The target is a DUF3305 domain-containing protein from Wenzhouxiangella, or possibly one domain of it.

Target sequence: MNIERYARRPMTVMMERTGTRWQVIGILPSPAAAAGQRRRELVRDGGDSCIYRWEGLELTLTPDACDDYWFNLTSAQPRLYVICQVDADGEPQPLRITADQDDSVAAEEVEELFYQAAMPASIVLWIKEYVATHYRPGPRKQKIKGKQGDKYRTPFDVKKP

Starting minibinder: DEEEIIYVFLASVLKEYIEEDGVTAEELRQAFDDVAFNFRSYIEEQSEEEGASEEEVERRIRRLAEIFKEVAVAAYAKYLNR

A model of the two together, with the target as the first chain:
Amino acid sequence: MNIERYARRPMTVMMERTGTRWQVIGILPSPAAAAGQRRRELVRDGGDSCIYRWEGLELTLTPDACDDYWFNLTSAQPRLYVICQVDADGEPQPLRITADQDDSVAAEEVEELFYQAAMPASIVLWIKEYVATHYRPGPRKQKIKGKQGDKYRTPFDVKKP
Amino acid sequence: DEEEIIYVFLASVLKEYIEEDGVTAEELRQAFDDVAFNFRSYIEEQSEEEGASEEEVERRIRRLAEIFKEVAVAAYAKYLNR
């Protein structure tokens, strides 16, 4: 496939630990200057609850996933997913961010964790523009959309860590 | 405290935009809007799980707006003086 058609955007992942439980509380765009090595900053220490900001992550769009992006964008609550590995101390380490629910299912098969958060409005618009450029649905041709082998997947089947 | 989490989260994200070189006022506004949307979505999801009344949801959203107004005023003042 043509790599020039990939799009990337730097992203911030906000994570909260409460006791032994971890959650992602936001997945948001970063300023361009924040791009770089994956890194973490403690932004609140509340005793049994801490908030961390992760930088150096990216959301990558690829042309061959546009059907999945469209399915996500047209759902009731568009989502982003972050895929993590658990380190030696039992803490999740975010590795990659995706708008394609199928990537979170694949992570489960290799014992990676995933988390999800609401897709920011700025990202919704950005992905819509990407899909408009790289995806050619044919709704006027009845249900023949060249995507006859595609089955729409519900975003509500996403597994929680 | 939920309000403290919201404040810390928002302040942390906006600080990154204020302190980084080359960030425009429009980028700062967009970051503000993205965080506001994030917490509105959070409140709506949590309220659905809890079965909260429409009045409680409205009160929580109004409180969110107050927090965001306070932080936005402070953030733009810092941005203008950087």
């Amino acid at each position: 496939m043509n790599i020039e058609r990939y799009a990337r955007r730097p992203m911030t992942v906000m994570m909260e630990r409460t006791g032994t439980r971890w959650q992602v509380i936001g997945i948001l765009p970063s300023p361009a200057a924040a791009a770089g090595q994956r890194r973490r900053e403690l932004v609140r220490d509340g005793g049994d609850s801490c908030i961390y900001r992760w930088e150096g992550l990216e959301l990558t769009l690829t042309p061959d996933a546009c059907d999945d992006y469209w399915f996500n964008l047209t759902s009731a609550q568009p989502r982003l997913y972050v895929i993590c590995q658990v380190d030696a101390d039992g803490e999740p380490q975010p590795l990659r961010i995706t708008a394609d629910q199928d990537d979170s299912v694949a992570a489960e098969e290799v014992e990676e964790l995933f988390y999800q958060a609401a897709m920011p409005a700025s990202i919704v618009l950005w992905i819509k523009e990407y899909v408009a450029t790289h995806y050619r649905p044919g709704p006027r041709k009845q249900k023949i959309k060249g995507k006859q082998g595609d089955k729409y997947r519900t975003p509500f089947d996403v597994k929680k860590p | 405290d939920e309000e403290e989490i919201i404040y810390v989260f928002l302040a942390s994200v906006l600080k990154e935009y204020i302190e980084e070189d080359g960030v425009t006022a429009e980028e700062l506004r967009q970051a503000f809007d993205d965080v506001a949307f994030n917490f509105r979505s959070y409140i709506e999801e949590q309220s659905e799980e809890e079965g909260a009344s429409e009045e409680e949801v409205e009160r929580r959203i109004r409180r969110l707006a107050e927090i965001f107004k306070e932080v936005a005023v402070a953030a733009y003042a810092k941005y203008l003086n950087r």

Every structure and every effect on binding here is a computational prediction, not a measurement.

## Candidate 1: Phe9Glu/Phe37Lys

One would expect Phe9Glu/Phe37Lys to bind far more weakly than the parent sequence, which for now is the starting design. Phe9, on the binder's first helix, lies against the target's Met14, Ile25, Gly26 and Leu28, while Phe37, on the second, rests on its Pro120. With charges in place of both rings, no reliable complex emerges. Those nonpolar surfaces probably accept charge poorly, though the pair cannot show which replacement matters more.

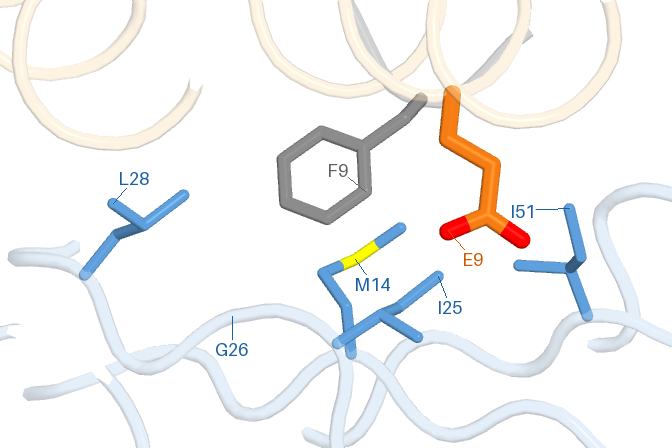
Phe9Glu overlaid on the parent's pose near target Met14, Ile25, Gly26 and Leu28, with the old side chain gray, the new one orange and target residues blue. The close-ups each come from a single predicted structure, whose polar contacts are dashed; the text goes by what most predictions agree on, which may be fewer bonds.

## Candidate 2: Tyr17Trp

In a word, the prediction for Tyr17Trp is worse, and by a wide margin. The binder's Tyr17 hydrogen-bonds to the backbone of target Pro29 and leans on Ser30 and Pro31 in the same loop. Tryptophan is bulkier and lacks the hydroxyl, but this variant has no dependable pose, so the contacts cannot tell us what goes wrong.

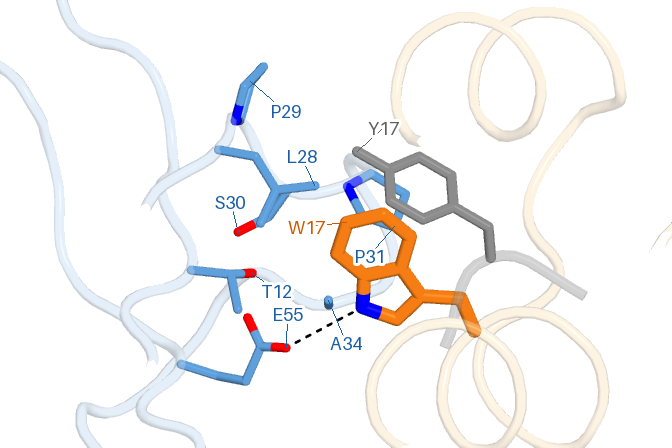
Tyr17Trp beside target Pro29, Ser30 and Pro31.

## Candidate 3: Glu16His

The computed effect of Glu16His on binding is unfavorable. Glu16, on the first helix, touches target Pro31 and forms a salt bridge with Arg53, but also sits near the like-charged Glu55. Histidine touches all of these and hydrogen-bonds to Arg53 and Glu55. That looks reasonable, and the contacts leave the drop unexplained.

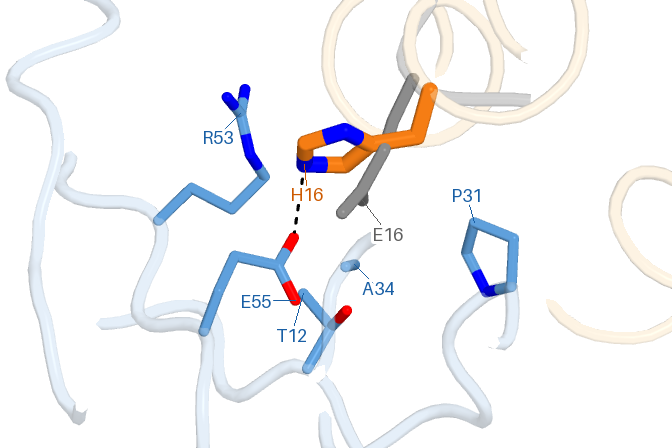
Glu16His with target Pro31, Arg53 and Glu55.

## Candidate 4: Phe9Glu

Phe9Glu on its own is expected to bind much more weakly than the parent sequence. The binder again has no credible placement, so this replacement is damaging even with Phe37 intact. The likely reason is that a carboxylate sheds water at great cost and gets little back from the target's greasy Met14, Ile25 and Leu28.

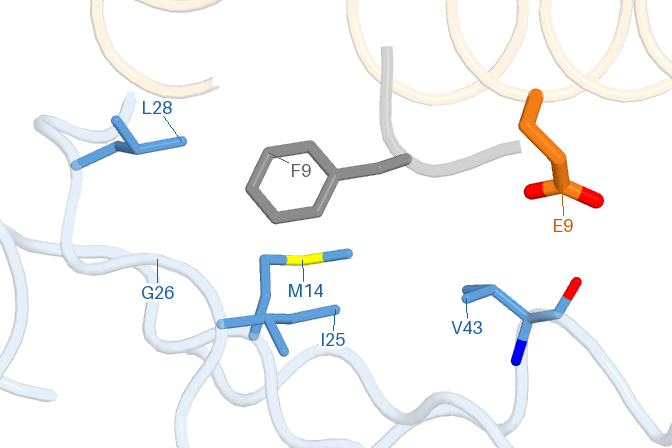
Phe9Glu overlaid on the parent's pose, with target Met14, Ile25, Gly26, Leu28 and Val43.

## Candidate 5: Val35Pro

The short verdict on Val35Pro is a prediction of far worse binding. Val35 only grazes target Leu28, yet replacing it leaves no convincing complex. It sits within the binder's second helix, where proline cannot donate the usual backbone hydrogen bond, so the trouble probably lies in the binder's own shape.

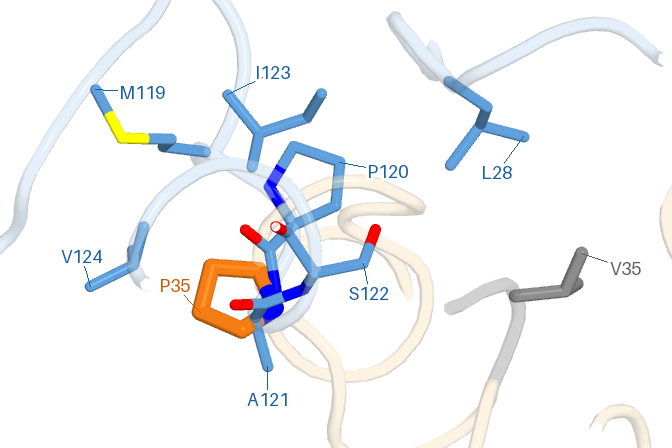
Val35Pro overlaid on the parent's pose, near target Leu28 and the stretch from Met119 to Val124.

## Candidate 6: Val13Asp

Val13Asp has a strongly unfavorable predicted effect. Val13, on the first helix, brushes the target's Met14 and Leu28. Aspartate makes only glancing contact with target Thr12, Leu28, Pro29 and Arg53, while binder Asn38 settles against Leu28. With no salt bridge to compensate, a charge at the edge of this nonpolar patch is plausibly costly.

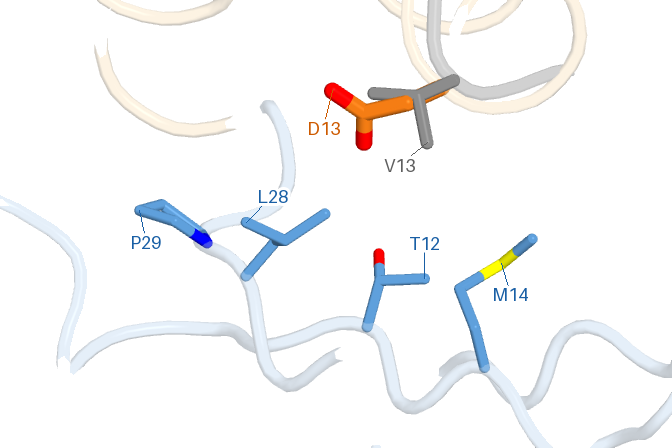
Val13Asp with target Thr12, Met14, Leu28 and Pro29.

## Candidate 7: Glu4Ser/Glu45Arg

One would expect Glu4Ser/Glu45Arg to hold the target more weakly than the parent sequence does. Glu4, on the first helix, pairs with target Arg44, and Glu45, on the second, with target Arg79. Serine manages a hydrogen bond to Arg44, the new arginine finds no steady partner, and binder Phe37 slips off Pro120. Losing the salt bridges is a likely cause, though the two replacements cannot be separated.

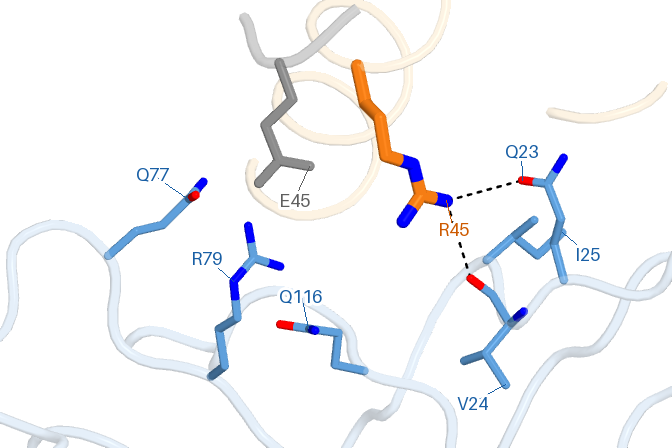
Glu45Arg near target Ile25, Gln77 and Arg79.

## Candidate 8: Glu16Met

Summed up in a word, the forecast for Glu16Met is better. Methionine gives up the salt bridge and lies against the target's Pro31, Arg53 and Glu55. Elsewhere, binder Asp1 gains a salt bridge to Arg44, and Ser12 loses its backbone hydrogen bond to Arg53.

Relief of the repulsion from Glu55 cannot be the whole story, since histidine also removes the negative charge. A flexible, nonpolar chain may simply fit the proline and the stems of those charged residues better. This becomes the parent sequence.

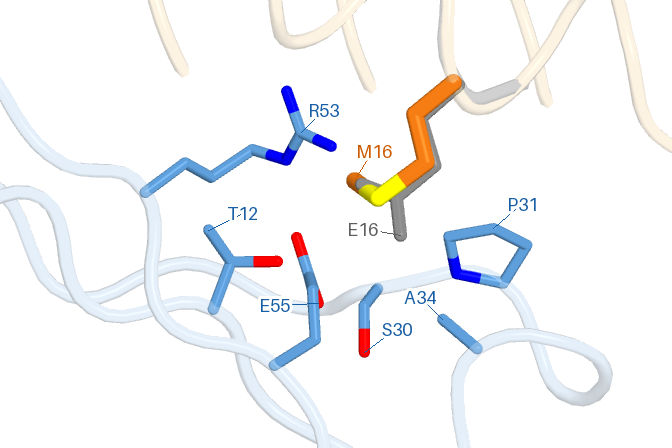
Glu16Met with target Pro31, Arg53 and Glu55.

## Candidate 9: Gln46Thr

The modelled effect of Gln46Thr is essentially nil. Neither side chain at this second-helix position keeps in touch with the target. The salt bridge from binder Asp1 to Arg44 disappears, which suggests it counts for little. Gln46 stays.

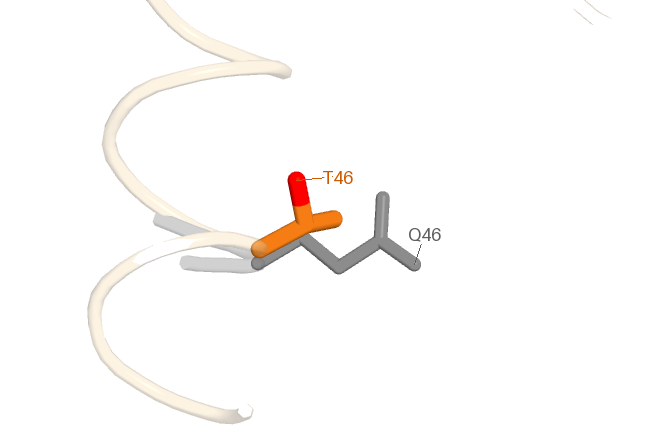
Gln46Thr, with no target residue close enough to draw.

## Candidate 10: Gln30Asp/Phe39Leu

Gln30Asp/Phe39Leu is expected to bind more weakly than the parent sequence. Both positions are on the second helix. Gln30 reaches target Ser122 and the shorter aspartate does not, while position 39 has no steady target contact either way.

Binder Asn38 also loses its hydrogen bond to the Ile25 backbone, Asp1 lets go of Arg44, and Ser12 bonds to Arg53 through backbone instead of side chain. New contacts from Val13 to Leu28 and from Met16 to target Thr12 apparently do not make up for this. Either replacement could be responsible.

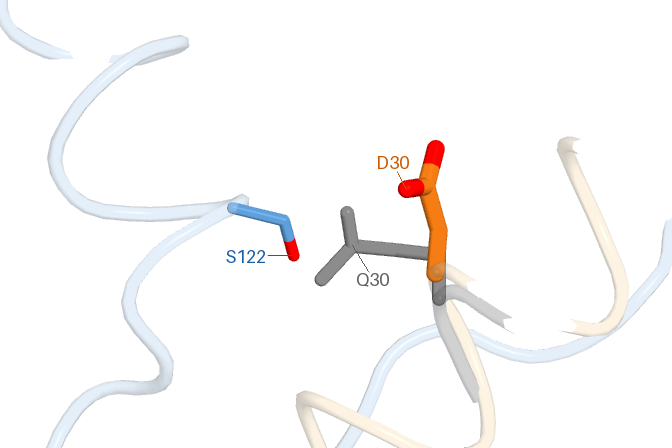
Gln30Asp beside target Ser122.

## Candidate 11: Tyr17Trp with Met16

My one-word summary of the prediction for Tyr17Trp here is neutral. Tryptophan loses the hydrogen bond to target Pro29 but still covers Ser30 and Pro31. Binder Met16 now touches Ser30, Glu20 bonds to the backbone of Ala33, and Asp1 leaves Arg44. The replacement that fares so badly beside Glu16 is tolerated beside Met16, so its effect seems to depend on context. Tyr17 is retained.

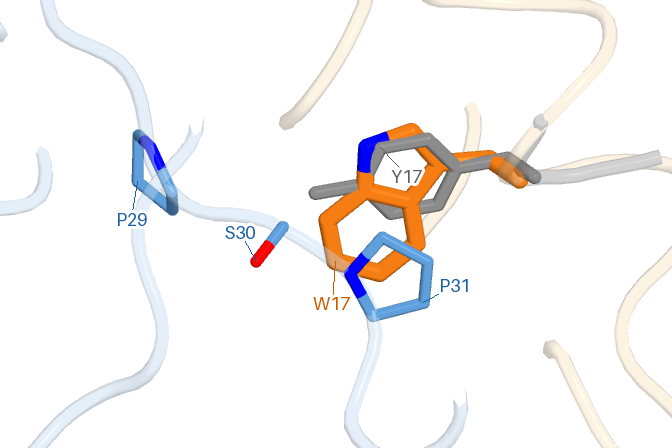
Tyr17Trp against target Pro29, Ser30 and Pro31.

## Candidate 12: Val8Ala/Tyr42Arg

The computed effect of Val8Ala/Tyr42Arg is favorable. On the first helix, Val8 touches target Val43 and Arg44, and alanine keeps only Arg44. On the second, Tyr42 has no steady contact, whereas arginine lies against target Ile25. Binder Tyr17 adds a hydrogen bond to the Ser30 backbone, and the Asp1 salt bridge goes.

The smaller alanine may let the helix settle, or arginine's long stem may usefully cover Ile25. Neither is tested alone, and both pass into the new parent sequence.

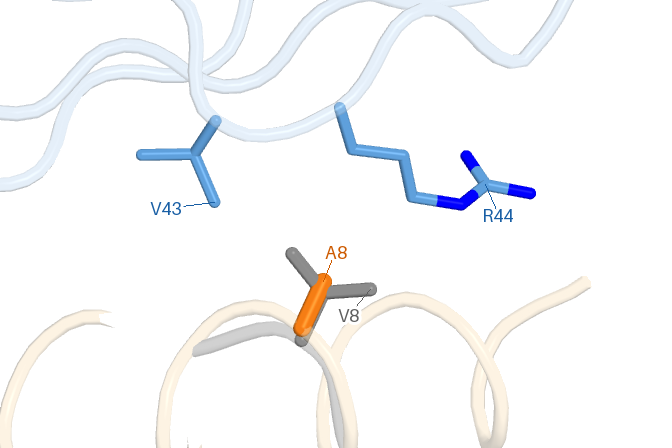
Val8Ala with target Val43 and Arg44.

## Candidate 13: Ser12Thr/Asn38Val

One would expect Ser12Thr/Asn38Val to bind far more weakly than the parent sequence. On the first helix, threonine keeps serine's hydrogen bond to target Arg53 but trades contact with Val43 for Met14 and Arg53. On the second, valine cannot make asparagine's bond to the Ile25 backbone and touches Pro120 instead.

Binder Ala8 moves from Arg44 to Ile51, Met16 moves from Arg53 to Ser30, Tyr17 loses its bond to Ser30, and Asp34 gains one to the Ser122 backbone. This suggests a shifted fit, to which either replacement might contribute.

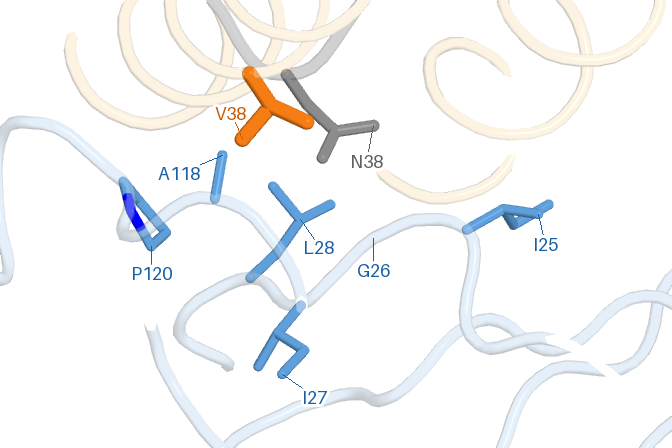
Asn38Val near target Ile25, Gly26, Leu28 and Pro120.

## Candidate 14: Tyr17Trp with Ala8, Met16 and Arg42

In a word, Tyr17Trp is predicted to be neutral in this background. Tyrosine's hydrogen bonds to the backbone of target Pro29 and Ser30 give way to a broad ring lying across Pro29, Ser30 and Pro31, and binder Glu20 again bonds to the Ala33 backbone. The exchange appears roughly even, and the parent sequence keeps tyrosine.

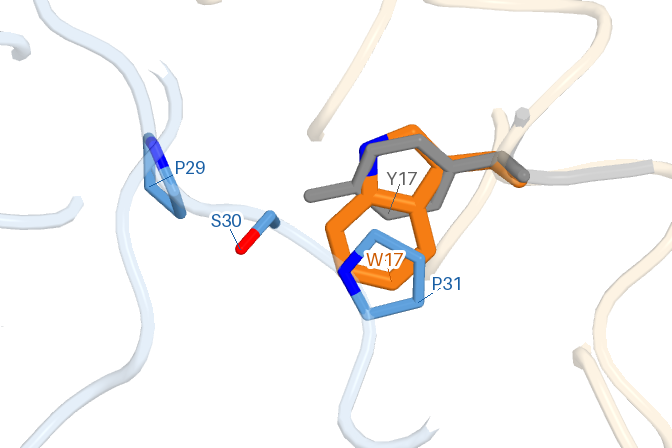
Tyr17Trp with target Pro29, Ser30 and Pro31.

## Candidate 15: Ser12Thr

Ser12Thr alone has a sharply unfavorable modelled effect. The hydrogen bond to target Arg53 survives, but contact with Val43 is lost. Binder Met16 leaves Arg53 for Ser30, Tyr17 loses its hold on Ser30, and Ile5 and Ala8 pick up Ile25 and Ile51, respectively. One extra methyl group seems enough to displace the first helix, which points to a tight space at position 12.

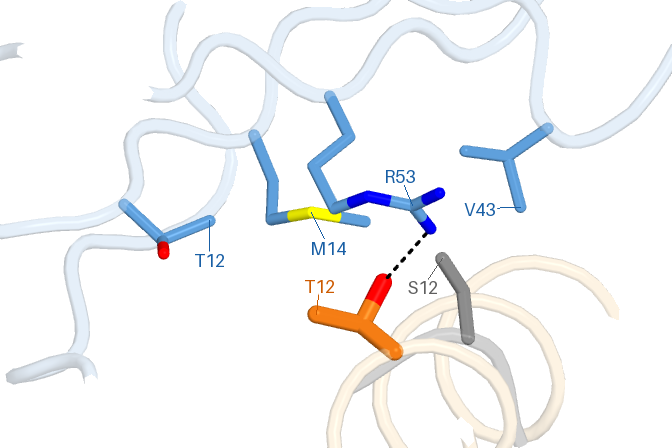
The binder's Ser12Thr with the target's Thr12, Met14, Val43 and Arg53.

## Candidate 16: Glu20Asp

Glu20Asp is expected to bind about as tightly as the parent sequence. This residue, in the loop after the binder's first helix, rests on target Pro31. Aspartate keeps that contact, touches Ala33 and hydrogen-bonds to its backbone, while binder Tyr17 loses its bond to Ser30. Gain and loss may cancel, and Glu20 stays.

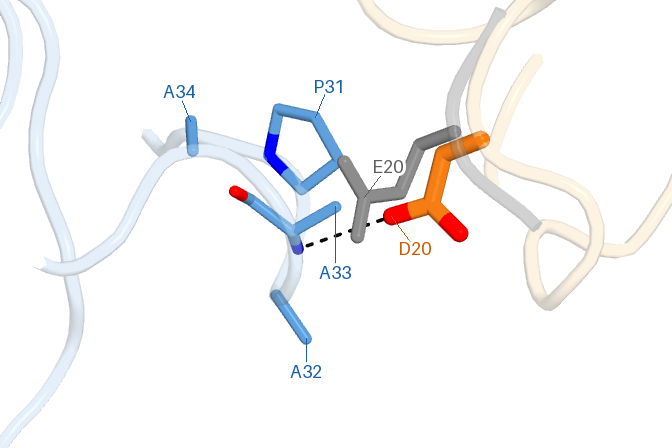
Glu20Asp beside the target loop from Pro31 to Ala34.

## Candidate 17: Asn38Val

The one-word prediction for Asn38Val alone is worse. Valine touches target Gly26 but has no polar group to bond with the Ile25 backbone. Binder Arg42 comes off Ile25 and Tyr17 loses its bond to Ser30, although Phe37 gains Ala118 and Met119. Asparagine's amide probably helps hold the second helix against the target's strand. The drop is smaller than with Ser12Thr, so that replacement likely dominates when the two are combined.

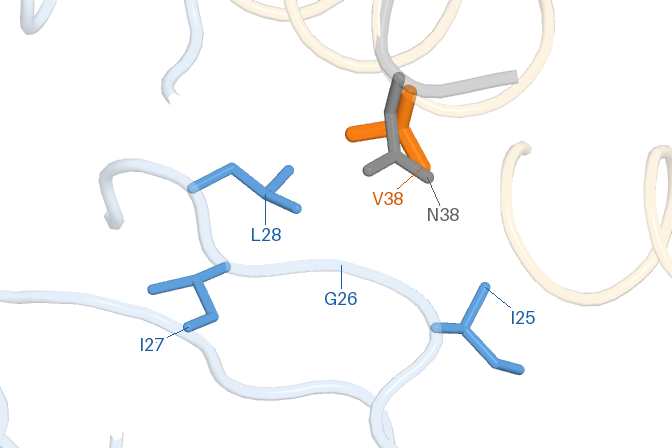
Asn38Val with target Ile25, Gly26, Ile27 and Leu28.

## Candidate 18: Val13Ile

The computed effect of Val13Ile is negligible. Isoleucine turns valine's light touch on the target's Met14 and Leu28 into proper packing, with no evident benefit. Given the aspartate result, staying nonpolar seems to matter more here than filling extra space. Val13 is kept.

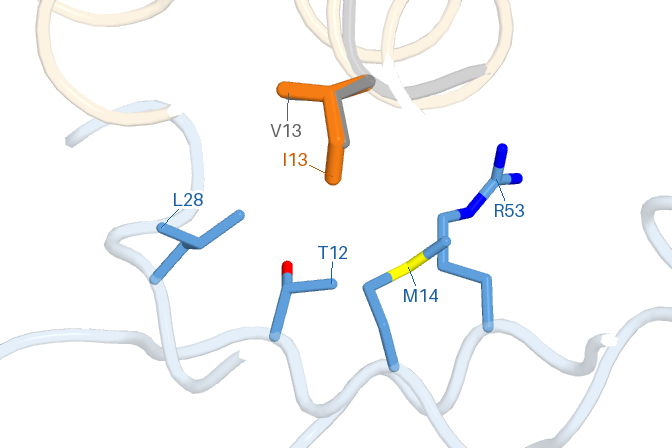
Val13Ile with target Thr12, Met14, Leu28 and Arg53.

## What the predictions favor

The best design is candidate 12, which carries Val8Ala/Glu16Met/Tyr42Arg. It has a confidently modelled interface and is predicted to bind far better than the starting design.

Final sequence: DEEEIIYAFLASVLKMYIEEDGVTAEELRQAFDDVAFNFRSRIEEQSEEEGASEEEVERRIRRLAEIFKEVAVAAYAKYLNR

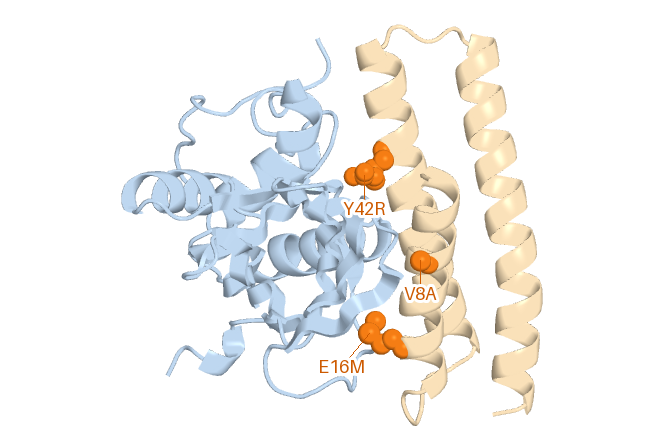
The final complex, with the target pale blue, the binder pale orange and side chains that differ from the start as orange spheres.

On the binder's first helix, the predictions favor a large nonpolar residue like Phe9 over the target's Met14, Ile25, Gly26 and Leu28, with valine or isoleucine nearby at position 13. They favor a small serine at 12, bonded to target Arg53, and a flexible methionine at 16, across Pro31, Arg53 and Glu55. Position 17 lays an aromatic ring on the target's Pro29 to Pro31 loop. Tyrosine is the safer choice there, since tryptophan is tolerated only in designs with Met16.

On the second helix, they favor Asn38 for its hydrogen bond to the target's Ile25 backbone. Arg42 beside Ile25 is favored together with Ala8, though their separate contributions are unknown. The better designs also keep Glu4 and Glu45 opposite target Arg44 and Arg79, and Gln30 against Ser122, with evidence only from paired replacements. Binder positions 20 and 46 each tolerate the modest change tried.

The predictions argue against negative charge at binder positions 9 and 13, threonine at 12, histidine at 16, valine at 38 and proline within the second helix. They also caution against trusting a new contact by itself, since several candidates gain one with no improvement in predicted binding.